# Editing a nanobody against a Secundilactobacillus extracellular protein

A tryptophan in a loop marks this site on an extracellular protein from Secundilactobacillus. The site also takes in strands bearing aromatic, aliphatic and amide side chains, and loops carrying charges of both signs.

Target sequence: MNKCVTGLLATSALLGTLTLMPTHVSAATWHNGTPVTLRGKYKGRPLGKERNYSRIYIRQDSAPFYNFWSPMYHGKRSLTGSAMLGIAMDASYKKIGTHTYEINGMDKMDDVNQTMRVYKRGSKIKYTWTHSFKHRAWEYKY

Starting nanobody (VHH) sequence: DVQLVESGGGLVQPGGSLRLSCAASESVFSDEDMAWYRQGPGEQRELVAVIRPNGATKYADSVKGRFTISRDNAKNMVYLLMSNLRPEDTAVYYCNRPFWGPWGQGTQVTVSS

The two are predicted to dock like this:
């Protein structure tokens, strides 16, 4: 009788006997697109004299994010500046906790694949490029 | 609030190099994106480079291959190494935490023969 071979089974911590084959379901650990519950437009609260704030747009297959500011010119406030800080394109996601998701995507302008971690509470989210939300602001759906 | 102080600007000839520094008043870099922006006379402020807490970077097309952003979290410093400078790089350069905090006064870079 056949034996599966050695082992290759190769994921890392499996020991013991054996066995077996990768009839492992290839249902992805990651799902295509972004989580439907997260989709929308979000903005942060403006801070400082030039009213720095963020916007992030979670779309079906992407999530671009921006920095906005609105300086005072001659005693008047205006919304005059913005910059795209990045984008997750060709997104995929997984849920990693009750209100927590990871969205993976490519920033094709810089050839960088990255994972954004997102925490949702009602109509607001936080997002981070690390595993920590410390010092991250809330983004409010609008 | 965290204060950011830019330094290292100056007058340089075309083709020259400068390294800009950004010092933060408090240790907040471990979770923060940091960015360099610039503003030429009569122009809107534009993004030059971003560095994320995980080290990933993004550059404006006009500076790719010539500028390098880096960070030293232990020293609360962010740097912009500028090489092969051109007259159109003349601007006040600002360091900022995107989404947070006030802008500093900036540091002037002038590229002129």
């Amino acid at each position: 009788m056949n034996k599966c071979v050695t082992g290759l089974l190769a994921t890392s911590a499996l020991l013991g006997t054996l066995t077996l084959m990768p009839t492992h379901v290839s249902a992805a650990t990651w799902h295509n697109g972004t989580p439907v519950t997260l989709r929308g437009k979000y903005k942060g609260r403006p801070l400082g004299k030039e009213r720095n704030y963020s916007r992030i747009y979670i779309r079906q297959d992407s999530a671009p994010f921006y920095n906005f500011w609105s300086p005072m010119y001659h005693g008047k406030r205006s919304l005059t500046g913005s910059a795209m800080l990045g984008i997750a394109m060709d997104a995929s996601y997984k849920k990693i906790g009750t209100h927590t998701y990871e969205i993976n995507g490519m920033d094709k302008m810089d050839d960088v694949n990255q994972t954004m971690r997102v925490y949702k509470r009602g109509s607001k989210i936080k997002y981070t490029w690390t595993h920590s939300f410390k010092h991250r602001a809330w983004e409010y759906k609008y | 609030d965290v204060q950011l102080v830019e330094s290292g600007g100056g007058l340089v000839q075309p083709g020259g190099s400068l390294r800009l520094s950004c010092a933060a008043s408090e240790s907040v870099f471990s979770d923060e994106d940091m960015a360099w922006y610039r503003q030429g006379p009569g122009e809107q402020r534009e993004l030059v480079a971003v560095i994320r807490p995980n080290g990933a970077t993004k550059y404006a097309d006009s500076v790719k291959g010539r500028f390098t952003i880096s960070r030293d979290n232990a020293k609360n410093m962010v740097y912009l190494l500028m090489s092969n400078l051109r007259p159109e790089d003349t601007a006040v350069y600002y360091c900022n935490r995107p989404f947070w905090g006030p802008w500093g006064q900036g540091t002037q870079v002038t590229v002129s023969s």

Every structure and outcome here reflects a computed view of the interface, and none is a laboratory measurement. Residues are numbered sequentially along each chain, without an antibody numbering scheme.

At the start, binder Arg52 in CDR2, the second binding loop, rests against that tryptophan, target Trp129. In CDR3, binder Pro98 and Phe99 cover target Asn67 and Leu85, while framework Tyr37, Arg45 and Trp103 gather around target Trp69. Each step edits the best design so far.

## Step 1: Glu32Gly

With Glu32Gly in place, predicted binding rises. This CDR1 glutamate only grazes target His135, and the glycine only grazes target Arg136. Elsewhere, binder Asn96 gains a hydrogen bond to target Asn52. Removing a little-used side chain may let the loops settle differently, though the local contacts do not explain the gain. The edit is carried forward.

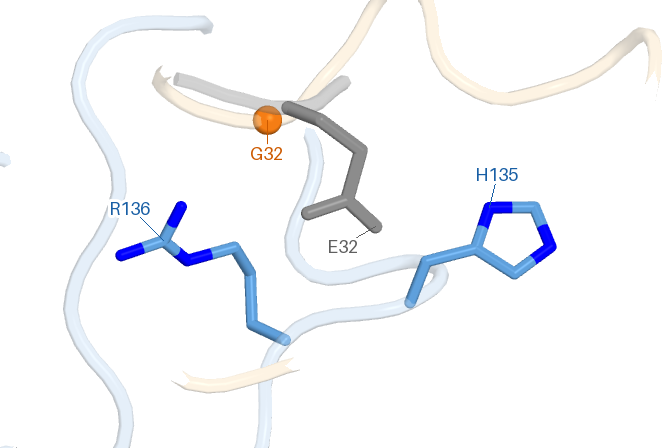
Glu32Gly near target His135 and Arg136, with the old side chain gray, the new one orange and target residues blue. These views use one predicted model apiece and draw its polar contacts as dashes; a bond that most other predictions lack is treated as absent in the text.

## Step 2: Arg52Lys and Pro98Asn

For the Arg52Lys and Pro98Asn variant, the computed affinity declines. Binder Arg52 hydrogen-bonds to target Gln114 and the backbone of target Leu85. Lysine keeps the charge and lies against target Phe65 and Trp129, but makes neither bond. In CDR3, asparagine retains proline's contacts with target Asn67 and Leu85 but lacks its rigidity. Either edit could be responsible, and neither is kept.

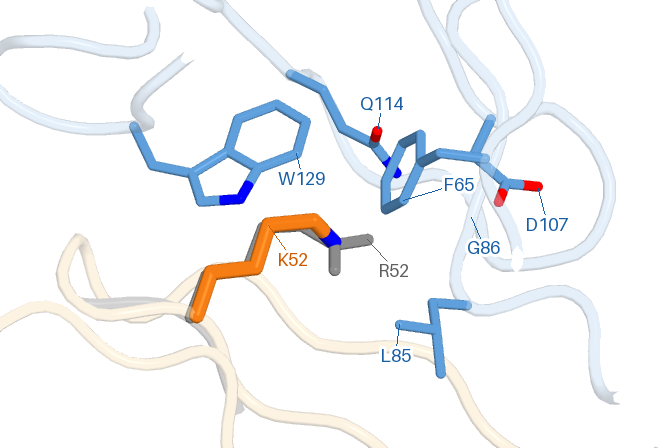
Arg52Lys among target Phe65, Leu85, Gln114 and Trp129.

## Step 3: Trp100Tyr

What happens to modelled binding with Trp100Tyr is that it stays about where it was. The CDR3 tryptophan leans on target His135, whereas tyrosine leans on target Leu47. One packing contact appears to pay for the other, and the design retains Trp100.

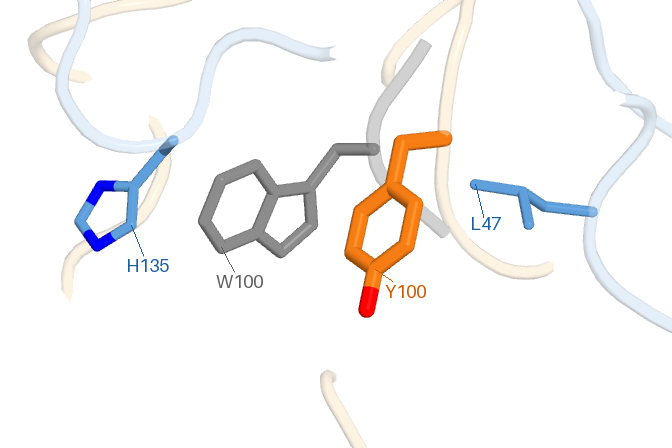
Trp100Tyr with target Leu47 and His135.

## Step 4: Gly32Asn and Arg52Tyr

The binder with Gly32Asn and Arg52Tyr is predicted to be a far stronger hit than the best design so far. In CDR1, Asn32 forms a hydrogen bond to target Arg136 that glycine lacks. In CDR2, Tyr52 gives up the hydrogen bond to target Gln114, keeps the one to the target's Leu85 backbone, and packs against target Val112 as well as Phe65 and Gln114. A ring tipped with a hydroxyl plausibly suits this partly nonpolar patch, but the two contributions cannot be separated. Both edits are carried forward.

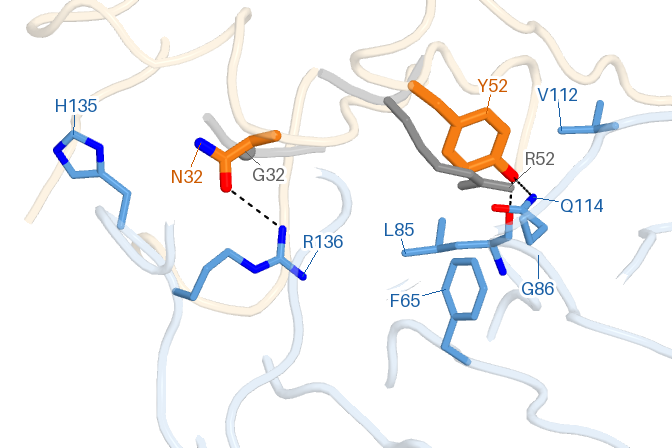
Arg52Tyr and Gly32Asn with target Phe65, Leu85, Val112, Gln114 and Arg136.

## Step 5: Asn96Thr and Pro102Tyr

The Asn96Thr and Pro102Tyr mutant looks like a large setback for predicted binding. In CDR3, Asn96 hydrogen-bonds to target Asn52 and Pro102 sits against target Gly48. Neither replacement finds a lasting partner, and the nanobody shifts on the target. Threonine may be too short to make the bond, or the loop may need the proline. Both edits are discarded.

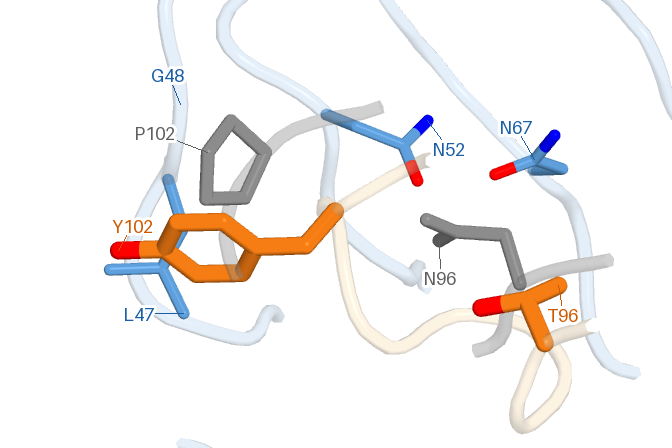
Pro102Tyr and Asn96Thr near target Leu47, Gly48, Asn52 and Asn67.

## Step 6: Asp31Ile

The computed affinity conferred by Asp31Ile trails far behind that of the best design so far. The CDR1 aspartate only skims target Thr128, Thr130, Ser132 and Arg136. Isoleucine packs against target Lys134, but the binder moves, losing the bond from its Asn32 to target Arg136 and framework contacts with target Asn67 and Trp69. In this background, the new contact seems to come at the expense of established ones. The edit is not kept.

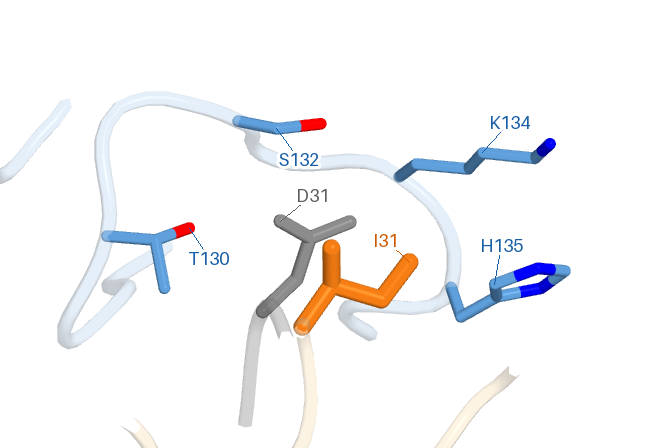
Asp31Ile beside target Thr130, Ser132, Lys134 and His135.

## Step 7: Pro98Ile

With Pro98Ile in place, predicted binding falls sharply. The CDR3 proline nestles against target Tyr53, Ser54 and Asn67. The variant cannot be placed reliably on the target, so its contacts are unknown. Proline's ring restricts the backbone and may hold the loop in a shape that fits these strands. Pro98 stays.

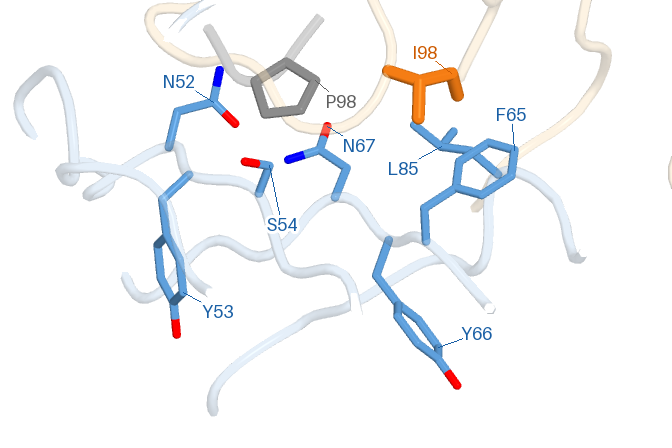
Pro98Ile laid onto the earlier design's pose, near target Tyr53, Ser54 and Asn67.

## Step 8: Pro53Leu

For the Pro53Leu variant, the modelled affinity declines steeply. Binder Pro53 in CDR2 lies against target Trp129 and Thr130, and with leucine no dependable binding arrangement emerges. Both side chains are nonpolar, which suggests that compactness or backbone restraint matters here. The edit is dropped.

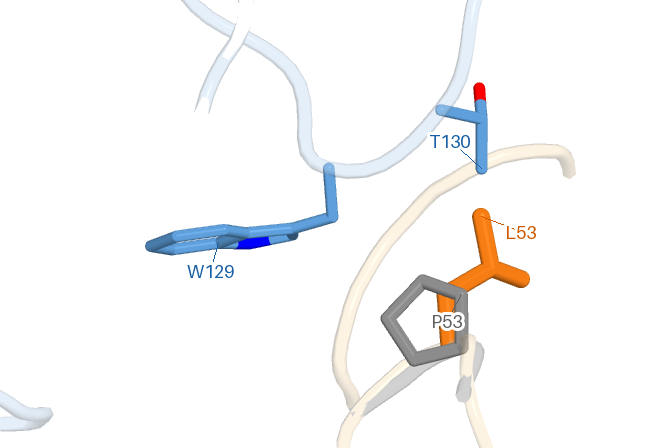
Pro53Leu superimposed on the earlier design's pose, beside target Trp129 and Thr130.

## Step 9: Ala35Leu, Asn96Arg and Phe99Arg

When Ala35Leu, Asn96Arg and Phe99Arg are made together, expected binding goes down a long way. Beforehand, CDR1 Ala35 brushes target Leu85, CDR3 Asn96 bonds to target Asn52, and CDR3 Phe99 fits among target Ser54, Tyr127, Arg136, Ala137 and Glu139. The variant has no trustworthy pose. Extra bulk and positive charge could be hard to accommodate, but no single edit can be blamed. None is kept.

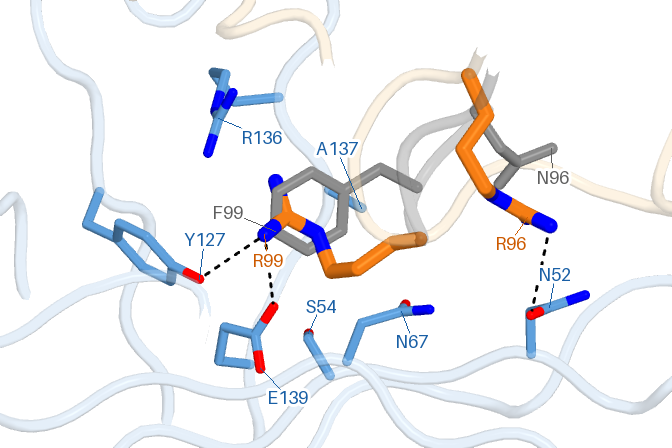
Phe99Arg and Asn96Arg with target Asn52, Ser54, Tyr127, Arg136 and Glu139.

## Step 10: Arg97Lys, Pro98Ser and Pro102Ala

The binder with Arg97Lys, Pro98Ser and Pro102Ala is a weaker predicted hit than the best design so far. All three lie in CDR3. Arg97 sits near the like charge of target Arg136, while lysine merely brushes target His135. Ser98 trades proline's packing for a backbone hydrogen bond to target Asn67, Ala102 loses the contact with target Gly48, and the pose changes. A looser loop may outweigh any relief from repulsion. The edits are set aside.

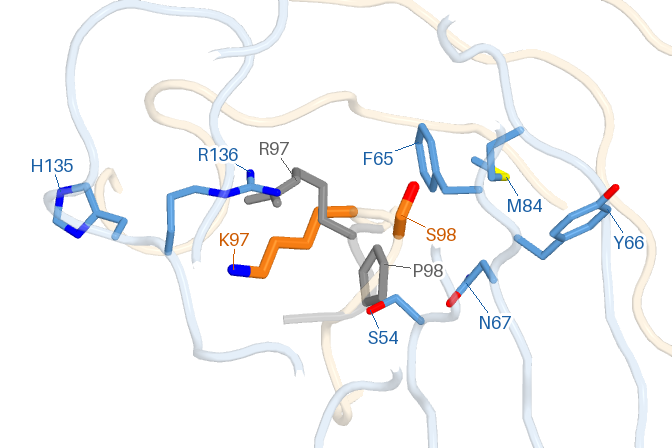
Pro98Ser and Arg97Lys with target Ser54, Asn67, His135 and Arg136.

## Step 11: Asp31Gly and Thr57Ile

The Asp31Gly and Thr57Ile mutant looks like a major loss in computed affinity. Before and after, CDR1 position 31 has only glancing contact around target Thr130, as does CDR2 position 57 around target Val112. These contacts do not explain so large a drop, although binder Asn96 also loses its bond to target Asn52. Neither edit is retained.

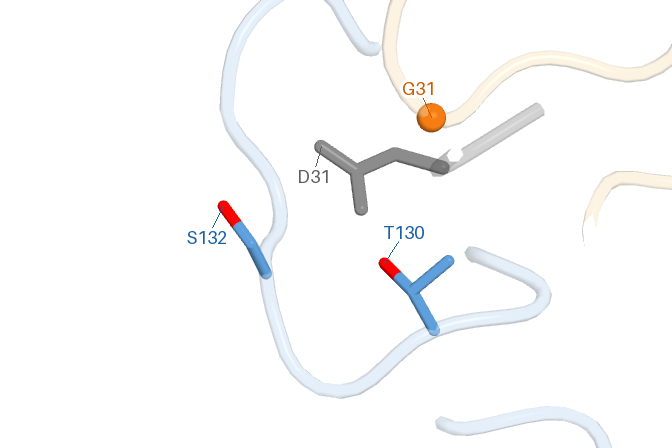
Asp31Gly near target Thr130 and Ser132.

## Step 12: Asn32Ser, Arg97His and Pro98Ala

The predicted affinity conferred by Asn32Ser, Arg97His and Pro98Ala falls far short of that of the best design so far. The edits replace the CDR1 asparagine that bonds to target Arg136, the CDR3 arginine near that same residue, and the CDR3 proline resting on the target's strands. No convincing complex results. Losing Pro98 is a plausible cause given step 7, but the other edits may contribute. All are discarded.

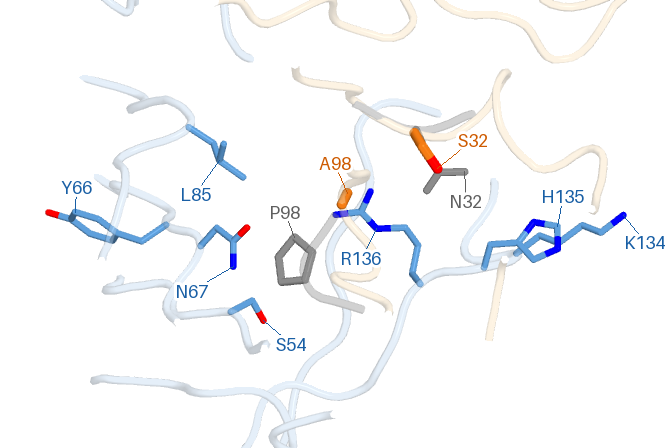
Pro98Ala and Asn32Ser laid onto the earlier design's pose, with target Ser54, Asn67 and Arg136.

## Step 13: Asp33Asn, Tyr52Met and Arg97Lys

With Asp33Asn, Tyr52Met and Arg97Lys in place, modelled binding falls. CDR1 Asp33 hydrogen-bonds to target Trp129 and forms a salt bridge with target Arg136, whereas neutral asparagine keeps only the packing against the tryptophan. Binder Met52 touches target Gln114 and Trp129, but loses target Phe65, Val112 and the bond to the Leu85 backbone. Binder Lys97 again just grazes target His135. The lost polar bonds may account for the decline, and the edits are dropped.

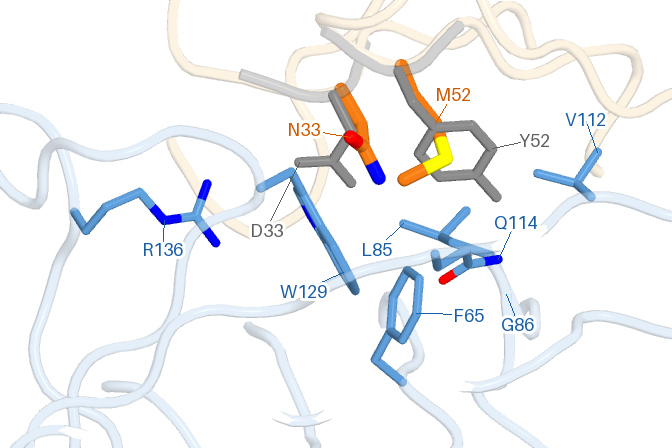
Tyr52Met and Asp33Asn with target Phe65, Leu85, Gln114, Trp129 and Arg136.

## Step 14: Asp33Ser, Lys58Ser and Asn96Val

For the Asp33Ser, Lys58Ser and Asn96Val variant, the expected affinity declines greatly. CDR2 Lys58 forms salt bridges with target Asp107 and Asp110, while the short, uncharged serine reaches only Asp110, to which it hydrogen-bonds. Binder Ser33 hardly meets target Trp129, and the nonpolar side chain of binder Val96 cannot bond to target Asn52. These losses probably add up. None of the edits is kept.

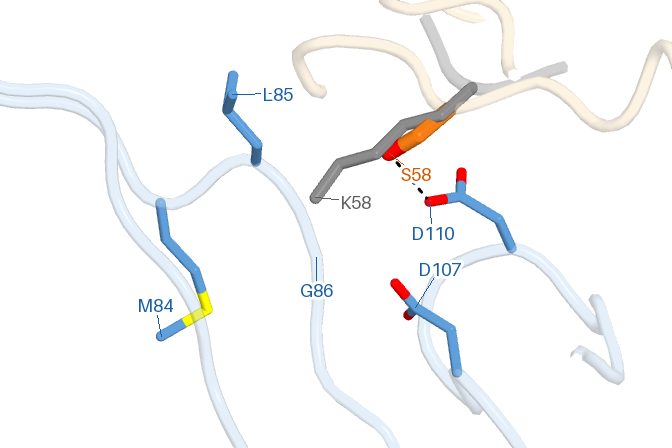
Lys58Ser near target Leu85, Asp107 and Asp110.

## Step 15: Asp31Ile, Asp33Ile and Trp100Tyr

What happens to predicted binding with Asp31Ile, Asp33Ile and Trp100Tyr is that it goes up. In CDR1, Ile31 replaces glancing contacts with packing against target His135, and its backbone hydrogen-bonds to target Arg136. Binder Ile33 gives up aspartate's polar bonds but still rests on target Trp129. In CDR3, Tyr100 leaves tryptophan's partner, target His135, to lie against target Leu47, Arg136 and Ala137, hydrogen-bonding to Arg136 and the Ala137 backbone.

Alone, Asp31Ile is strongly unfavorable, and Trp100Tyr is neutral in an earlier background. Their effects therefore seem to depend on their neighbors, and Asp33Ile is never tested separately. All three edits are carried forward.

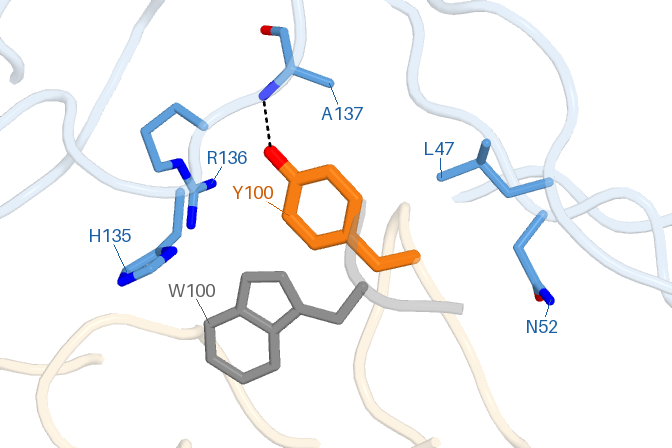
Trp100Tyr with target Leu47, His135, Arg136 and Ala137.

## What this target wants from a binder

The best design overall comes from step 15. It differs from the start by Asp31Ile, Glu32Asn, Asp33Ile, Arg52Tyr and Trp100Tyr, and is predicted to bind far better, with a confidently modelled interface.

Final sequence: DVQLVESGGGLVQPGGSLRLSCAASESVFSINIMAWYRQGPGEQRELVAVIYPNGATKYADSVKGRFTISRDNAKNMVYLLMSNLRPEDTAVYYCNRPFYGPWGQGTQVTVSS

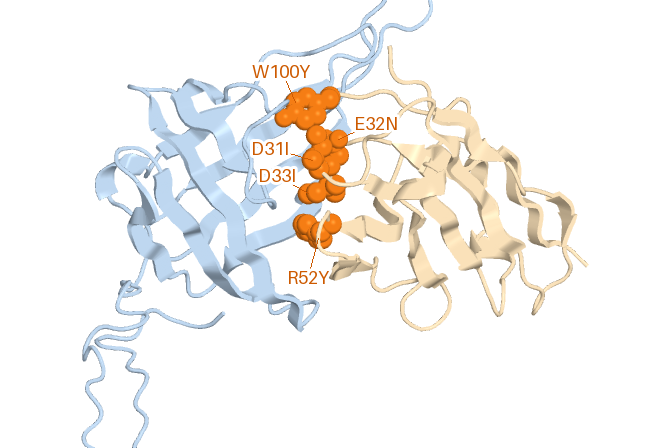
The whole final complex, with the target pale blue, the binder pale orange and side chains that differ from the start as orange spheres.

In CDR2, the predictions favor a tyrosine at position 52 that packs against target Phe65, Gln114 and Trp129 while bonding to the target's Leu85 backbone. They also favor proline at 53 against target Trp129 and, less certainly, a positive charge at 58 facing target Asp107 and Asp110.

In CDR3, they favor an amide at 96 that can bond to a target asparagine, proline at 98, and an aromatic ring at 99 spread across the target's strands. Framework Tyr37 and Trp103 add packing around target Trp69. Along the target's stretch from Trp129 to Ala137, binder Ile31, Ile33 and Tyr100 are favored as a set. Binder Asn32 is retained, but is no longer among the main contacts.

The predictions argue most directly against replacing binder Pro53 or Pro98, or introducing Ile31 alone. They also disfavor the combinations that remove binder Asn96, whether alongside Lys58, Phe99 or Pro102, although the share of each edit remains unresolved.